# Tuning a minibinder against the copper chaperone PCu(A)C

The target is the copper chaperone PCu(A)C from Nisaea, and the starting design is a helical minibinder of 75 residues. All structures and binding effects here are computed, so however plausible, they remain unmeasured predictions.

Target sequence: MRLDVIKGKPALRAGLAIFASLMFSEDFGDANADISKDVFDAISIEQLSVEPATQGASARVKFAIENESGQPLTLTGVSSGTASSGALRLRFPITGMSPVPELAILDRERLDLGTSHVEAVLLDVREPISHGDTVHLTLHFRSFSIPVVAHAHP

Starting binder: MKIIAEALEILREDFPNPYFPFRVLLELYKDKITEEEARAIKELIRDAVKEKLLSEDSAYKLYQRIKEILERRRQ

Co-folded model of the target and the binder:
């Protein structure tokens, strides 16, 4: 079964709406949600997962994100209570990993961190992450954060 | 010439979409890239479009970013 959100403003609305719109879903029409609702409705997050990892290792966080908000989104990192820290990085083929402090996703762009030299990663995992585990993550942007839930698989 | 070597290897690894890796590469080198290196990177981008590794739209955005980087450094 596909998650139903390829380019889907509705699925991001449902995801962000769980945290914000449980208070707004019946009342979407008032002004206090206009800016947040427009941004959240225009971001879709797809194919979210975490690689299994042994204790102390790195675990790659994979997802695709599509920005239809009309403005740049700046991804700054990922985090989880199951790891000491998280990072964005570029895997240089010759010299290895380089930190990426932030990554702009322009309007109408789709970033796929599942199959890219650009990676999001949890660092120094506190306990093993096994296939099938549920992992609570936070995706960090310059001006806001999105709590999400991923499942671990290869 | 580290930026050129890295860009070549990114393309050689038959990566599905090198757009964001190239975008990040430019950001990481934005204070150090020379005009000669920028010219070489633009040629690699053109070659990647010919090989259908990058779309023309992606190439245009990369060219525009290179132009912005060079202009800011001159000012």
């Amino acid at each position: 079964m596909r998650l139903d959100v390829i380019k889907g403003k509705p699925a991001l609305r449902a995801g962000l709406a769980i945290f914000a719109s449980l208070m707004f879903s019946e009342d979407f029409g008032d002004a206090n949600a206009d800016i947040s609702k427009d941004v959240f409705d225009a971001i879709s997050i797809e194919q979210l997962s975490v690689e299994p990892a042994t204790q102390g290792a790195s675990a790659r966080v994979k997802f695709a994100i599509e920005n239809e908000s009309g403005q740049p989104l700046t991804l700054t990192g990922v985090s989880s209570g199951t790891a000491s820290s998280g990072a964005l990085r570029l895997r240089f083929p010759i010299t290895g990993m380089s930190p990426v402090p932030e990554l702009a996703i322009l309007d109408r762009e789709r970033l796929d961190l599942g199959t890219s030299h650009v990676e999001a990663v949890l660092l120094d995992v506190r306990e093993p992450i096994s296939h099938g585990d549920t992992v609570h993550l936070t995706l960090h942007f310059r001006s806001f954060s999105i709590p999400v839930v991923a499942h671990a698989h290869p | 010439m580290k930026i050129i070597a890295e860009a070549l290897e990114i393309l050689r690894e038959d990566f599905p979409n090198p757009y964001f890796p190239f975008r990040v590469l430019l950001e990481l080198y934005k204070d150090k890239i020379t005009e000669e290196e920028a010219r070489a990177i633009k040629e690699l981008i053109r070659d990647a479009v010919k090989e259908k590794l990058l779309s023309e739209d992606s190439a245009y955005k990369l060219y525009q970013r290179i132009k912005e980087i060079l202009e800011r450094r001159r000012q």

Residues numbered 90 and above are the target's, and lower numbers are the binder's. Helix 1 of the binder lies along the target loop from F92 to T95, and the binder's next loop reaches R91 and H117. Helix 2 sets F20 and V24 against a largely hydrophobic strand surface, while Y19, R23 and K61 (from helix 4) meet target E109. This design is the first lead, and each new design is built on, and compared with, the current lead.

## 1. A5H/E9T

In helix 1, A5 grazes target I94, and E9 packs against P93 and I94. The pair is flagged for a predicted affinity loss. H5 finds no steady partner and T9 only brushes F92, while R23 loses its hydrogen bond to the A104 backbone. Threonine may be too short to reach the loop, though either mutation could be responsible.

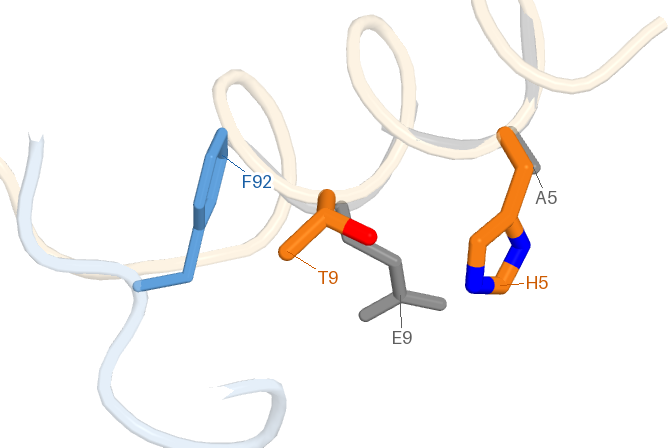
E9T and A5H near target F92, with the old binder laid onto the new pose; old side chains are gray, new ones orange and target residues blue. Each close-up shows one of several predicted models, with close polar atoms joined by dashes; the text counts only contacts that most of the models share.

## 2. E13L

Loop residue E13 forms a salt bridge with target R91 and a hydrogen bond with H117. The E13L variant loses predicted affinity. Leucine packs against P93 and H117, but this apparently cannot repay the lost polar interactions.

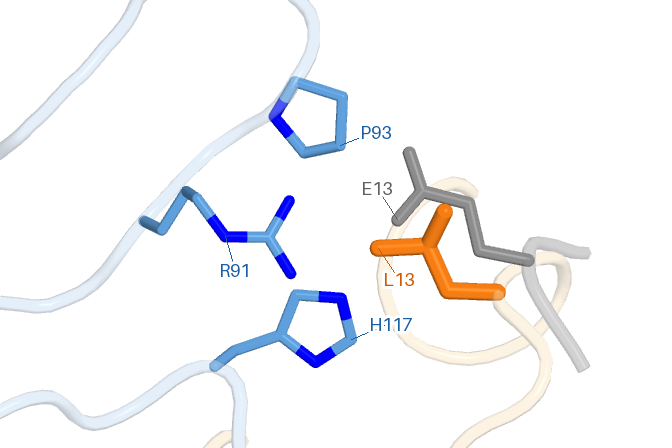
E13L with target R91, P93 and H117.

## 3. E13T/F20I

This design changes E13, the partner of target R91, along with F20, which rests on L103, E109, R110 and L111. Taken together, the mutations appear to strongly disfavor binding in the model. No reliable pose emerges. Removing both a salt bridge and a broad aromatic contact is plausibly too much, but their shares cannot be separated.

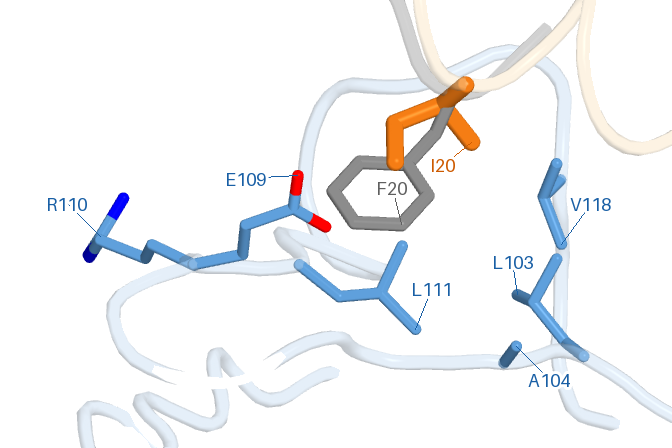
F20I with target L103, E109, R110 and L111.

## 4. E6K

E6, in helix 1, packs against target F92 and I94 and hydrogen-bonds to T95, including its backbone. The calculations indicate that E6K favors complex formation, and it becomes the current lead. The pose shifts, with K6 retaining contact with F92 and a hydrogen bond to T95. E9 now hydrogen-bonds to the I94 and T95 backbone, so removing a neighboring acid may let it settle onto the loop.

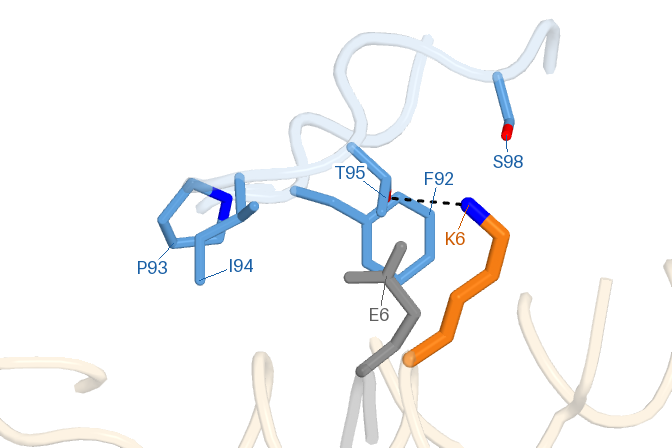
E6K beside the target loop from F92 to T95.

## 5. R23K/E27S/L28V

In helix 2, R23 bonds to the target's A104 backbone and E109, E27 has no steady contact, and L28 skims S98 and P99. With these mutations present, predicted binding is greatly diminished, and the model cannot place the binder confidently. The contacts do not reveal which change, or which combination, is responsible.

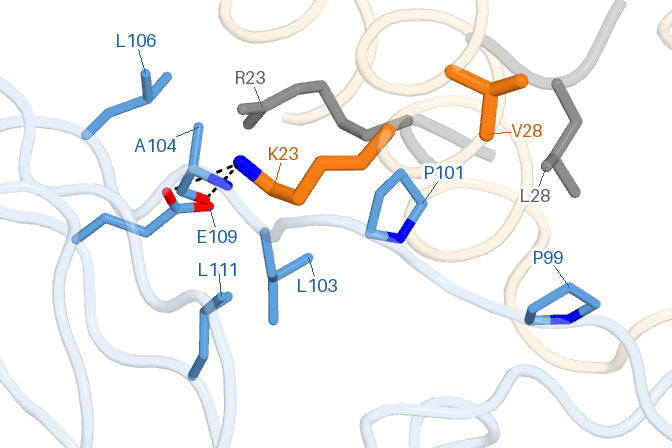
R23K and L28V with target P99, A104 and E109.

## 6. E9M

Here E9 is examined alone. It packs along target P93 to T95 and hydrogen-bonds to T95 and the loop backbone. Computed binding is sharply diminished by E9M. Methionine packs against F92 and T95 in a shifted pose, and K6 loses its hydrogen bond. The likely cause is that a carboxylate accepts hydrogen bonds from backbone amides far better than a thioether does.

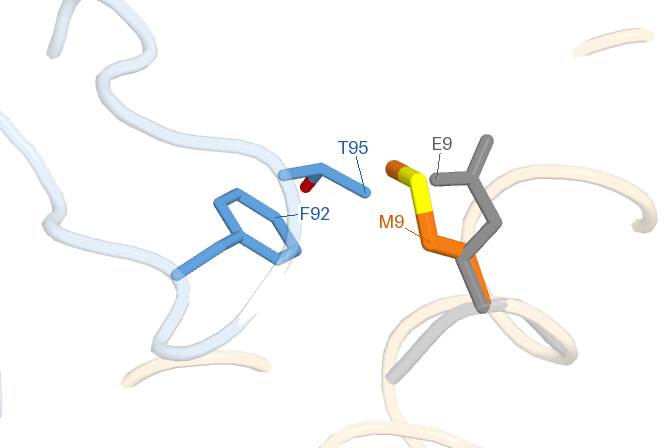
E9M with target F92 and T95, the old binder laid onto the new pose.

## 7. K6A/L25F/K61R

K6 and L25 both touch target F92, K6 also bonds to T95, and K61 pairs with E109. The flag here is a large predicted affinity loss. R61 keeps the salt bridge and A6 still touches F92, but F25 only grazes L90, and the shifted pose takes F20 off L103. The bulkier ring may disturb the seating of helix 2, though no mutation is isolated.

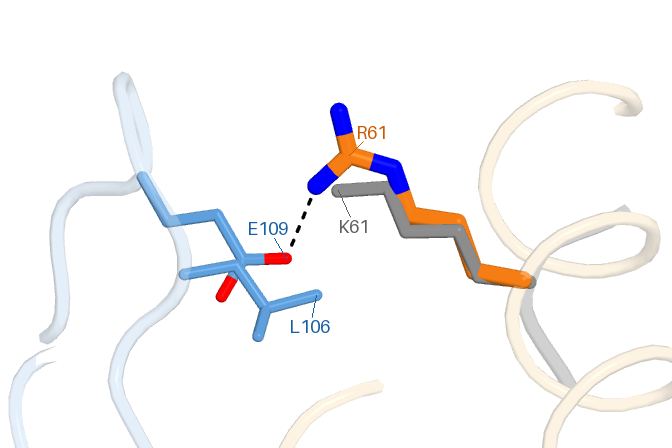
K61R with target L106 and E109.

## 8. E9M/F20L

E9 grips the target loop, while F20 covers L103, I105 and E109 to L111. This variant loses much of its predicted affinity and yields no trustworthy pose. E9M is already costly alone, so the result says little about leucine at position 20.

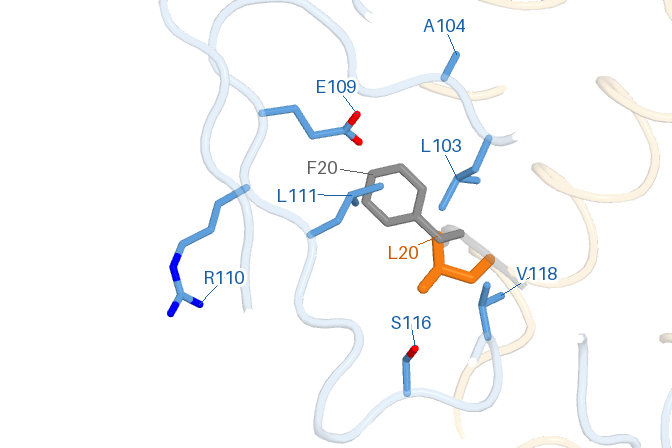
F20L with target L103, E109, R110 and L111.

## 9. E9F/F15L

E9 bonds to target I94 and T95, and loop residue F15 leans on H117. As a pair, the mutations appear to disfavor modelled binding. The pose shifts, with F9 against F92 and P93, and L15 against S116 and H117. As with methionine, hydrophobic contact at position 9 seems a poor substitute for hydrogen bonds, although F15L may contribute.

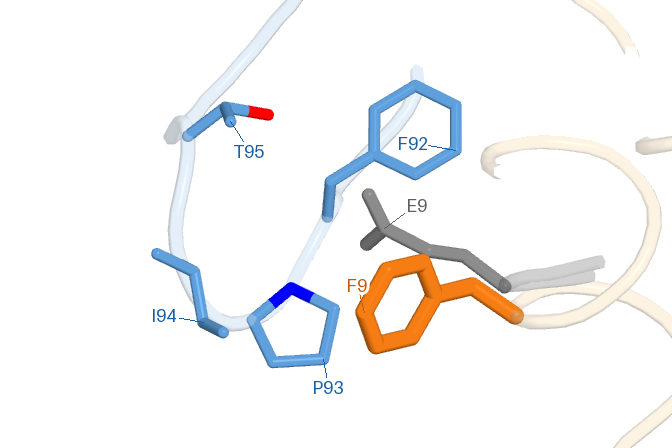
E9F beside target F92 to T95.

## 10. R12A/P21K

R12, in helix 1, only brushes target I94, and P21, in helix 2, packs against V118. The calculations indicate that these mutations strongly disfavor complex formation, leaving no confident pose. A long, charged lysine may fit badly beside V118, but R12A cannot be excluded.

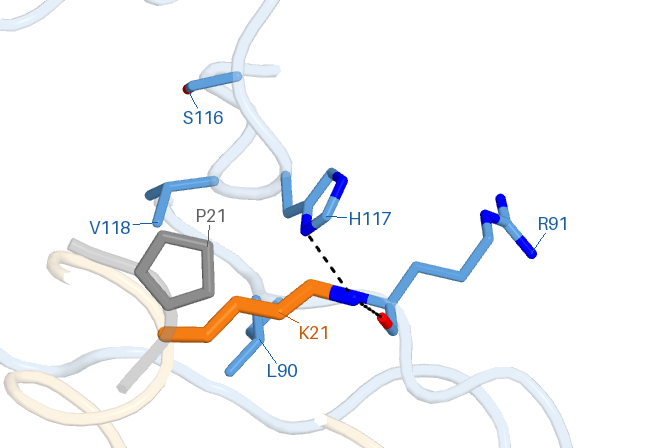
P21K with target L90, H117 and V118.

## 11. V24A/E27S/I41L

V24 sits on target L90 and V100, while E27 and helix 3 residue I41 make no steady target contact. With these mutations present, predicted binding is enhanced, and this becomes the current lead. A24 keeps the same partners, S27 hydrogen-bonds to the E102 backbone, and L41 still has no steady partner.

In the shifted pose, K30 pairs with E102, L25 reaches L90 and L28 reaches F92, although R23 loses its polar bonds. Smaller side chains may let helix 2 sit closer, and removing E27 may ease repulsion from E102. The credit belongs to the set.

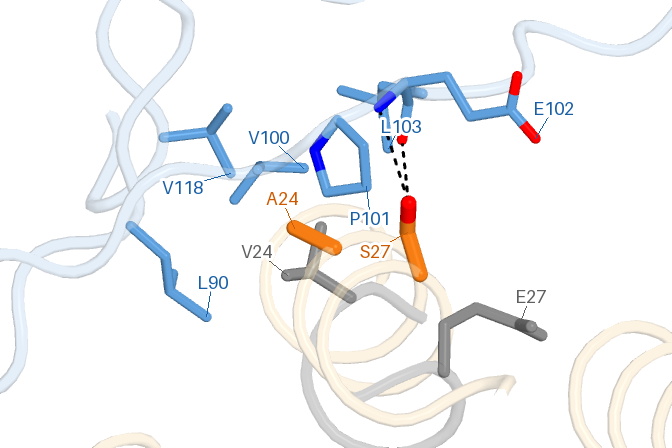
V24A and E27S with target L90, V100 and E102.

## 12. P21T/L28V

Here the mutated residues are P21, which touches target H117 and V118, and L28, which touches F92 and S98. Computed binding is enhanced, and both mutations carry forward into the new lead. T21 lightly contacts L90 and V118, V28 packs against S98 and V100, and F15 gains contact with F92. Compact side chains may suit this face, though the contacts offer no clear explanation.

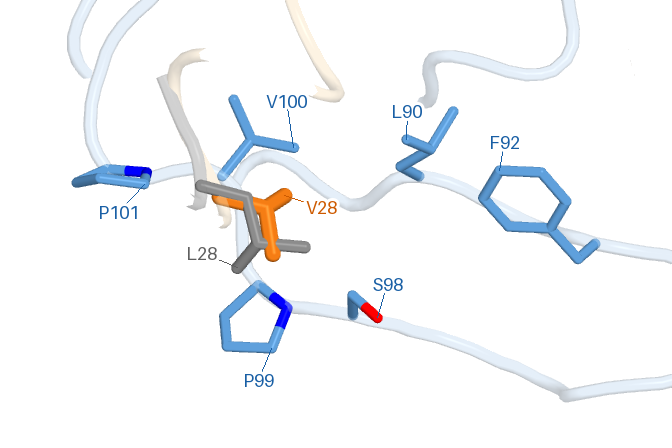
L28V with target F92, S98 and V100.

## 13. K6M/P16Y

K6 packs against target F92 and bonds to T95, while loop residue P16 touches H117. The pair is flagged as making little predicted difference to affinity, so the lead stays. M6 packs against F92 and T95, and Y16 against T115. Unless the effects cancel, position 6 needs no positive charge, which fits the idea that E6K helps by removing an acid.

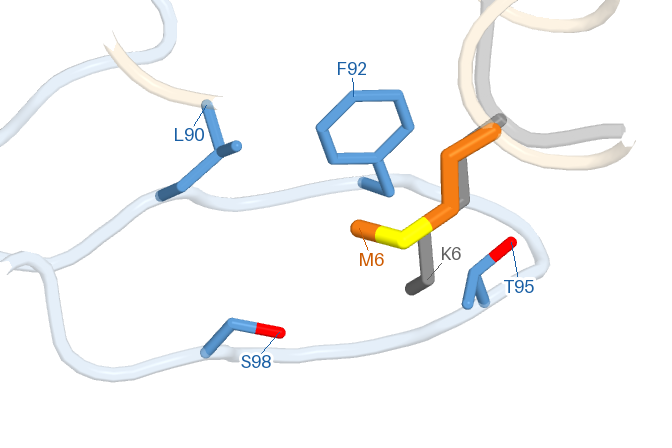
K6M with target F92 and T95.

## 14. F20A

F20 spans target L103, I105, E109, R110 and L111. The F20A variant suffers a large loss of predicted affinity. Alanine makes only glancing contacts, the pose shifts, and F15 and V28 lose packing too. This single mutation suggests that the ring anchors the wider interface.

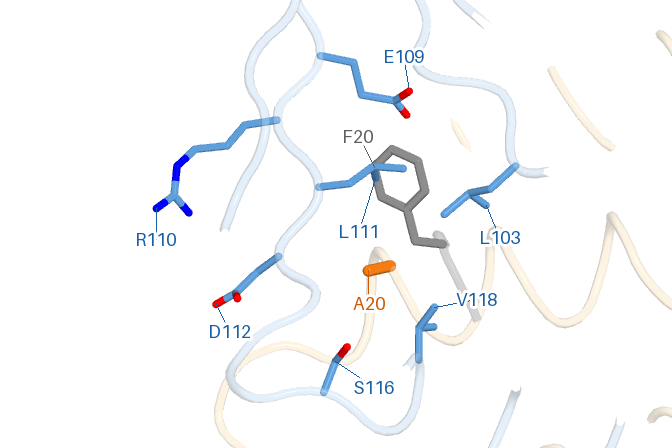
F20A with target L103, E109, R110 and L111.

## 15. I10F/R23K

I10, in helix 1, packs against target F92, and R23 now only skims L103, A104 and L106. Taken together, the mutations appear to favor binding in the model, giving a new lead. F10 spreads across L90, F92, P93 and H117, while K23 restores the bonds to the A104 backbone and E109. Either could explain the gain.

R23K, E27S and L28V are now all in the lead despite faring badly together in design 5, so their effect seems to depend on the surrounding residues.

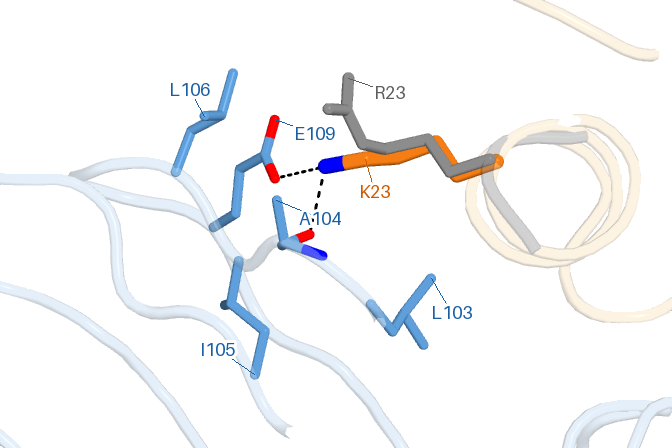
R23K with target A104 and E109.

## 16. A24N

A24 rests against target L90 and V100. The calculations indicate that A24N strongly disfavors complex formation, and no dependable pose is found. Both valine and alanine are accommodated here, so the likely problem is burying a polar amide against hydrophobic side chains.

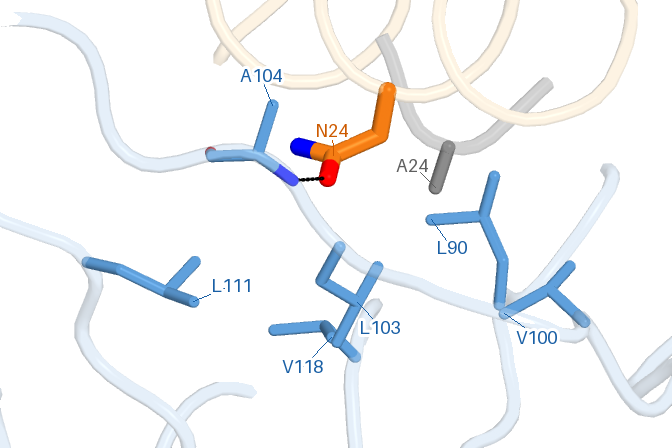
A24N with target L90, V100 and L103.

## The final design

The best design overall is design 15, which carries E6K/I10F/P21T/R23K/V24A/E27S/L28V/I41L. It is predicted to bind far better than the start, with a confidently modelled interface.

Final binder: MKIIAKALEFLREDFPNPYFTFKALLSVYKDKITEEEARALKELIRDAVKEKLLSEDSAYKLYQRIKEILERRRQ

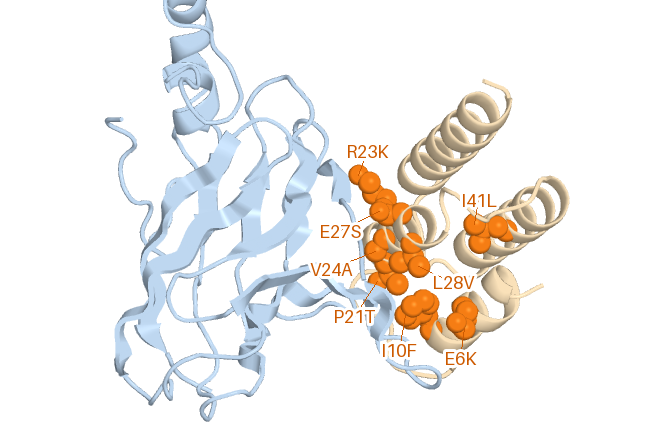
The whole final complex, with the target pale blue, the binder pale orange and side chains that differ from the start as orange spheres.

## What this target wants

Single mutations give the firmest guidance. The predictions favor phenylalanine at binder position 20 over the target's L103 to L111 patch, glutamate at 9 to bond with the I94 and T95 backbone, and glutamate at 13 for R91 and H117. Position 24 suits a small nonpolar residue against L90 and V100, and position 6 does better with lysine than glutamate, with methionine apparently tolerated.

Combined mutations suggest an aromatic ring at 10 beside target F92, compact residues at 21 and 28, and serine at 27 for the E102 backbone. The favored design also places K23, K61 and Y19 around target E109, and K30 opposite E102.

The predictions argue against replacing the glutamates at 9 or 13 with hydrophobic residues, shrinking F20, or putting a polar amide at 24. Lysine at 21 and phenylalanine at 25 are also suspect, though neither is tested alone.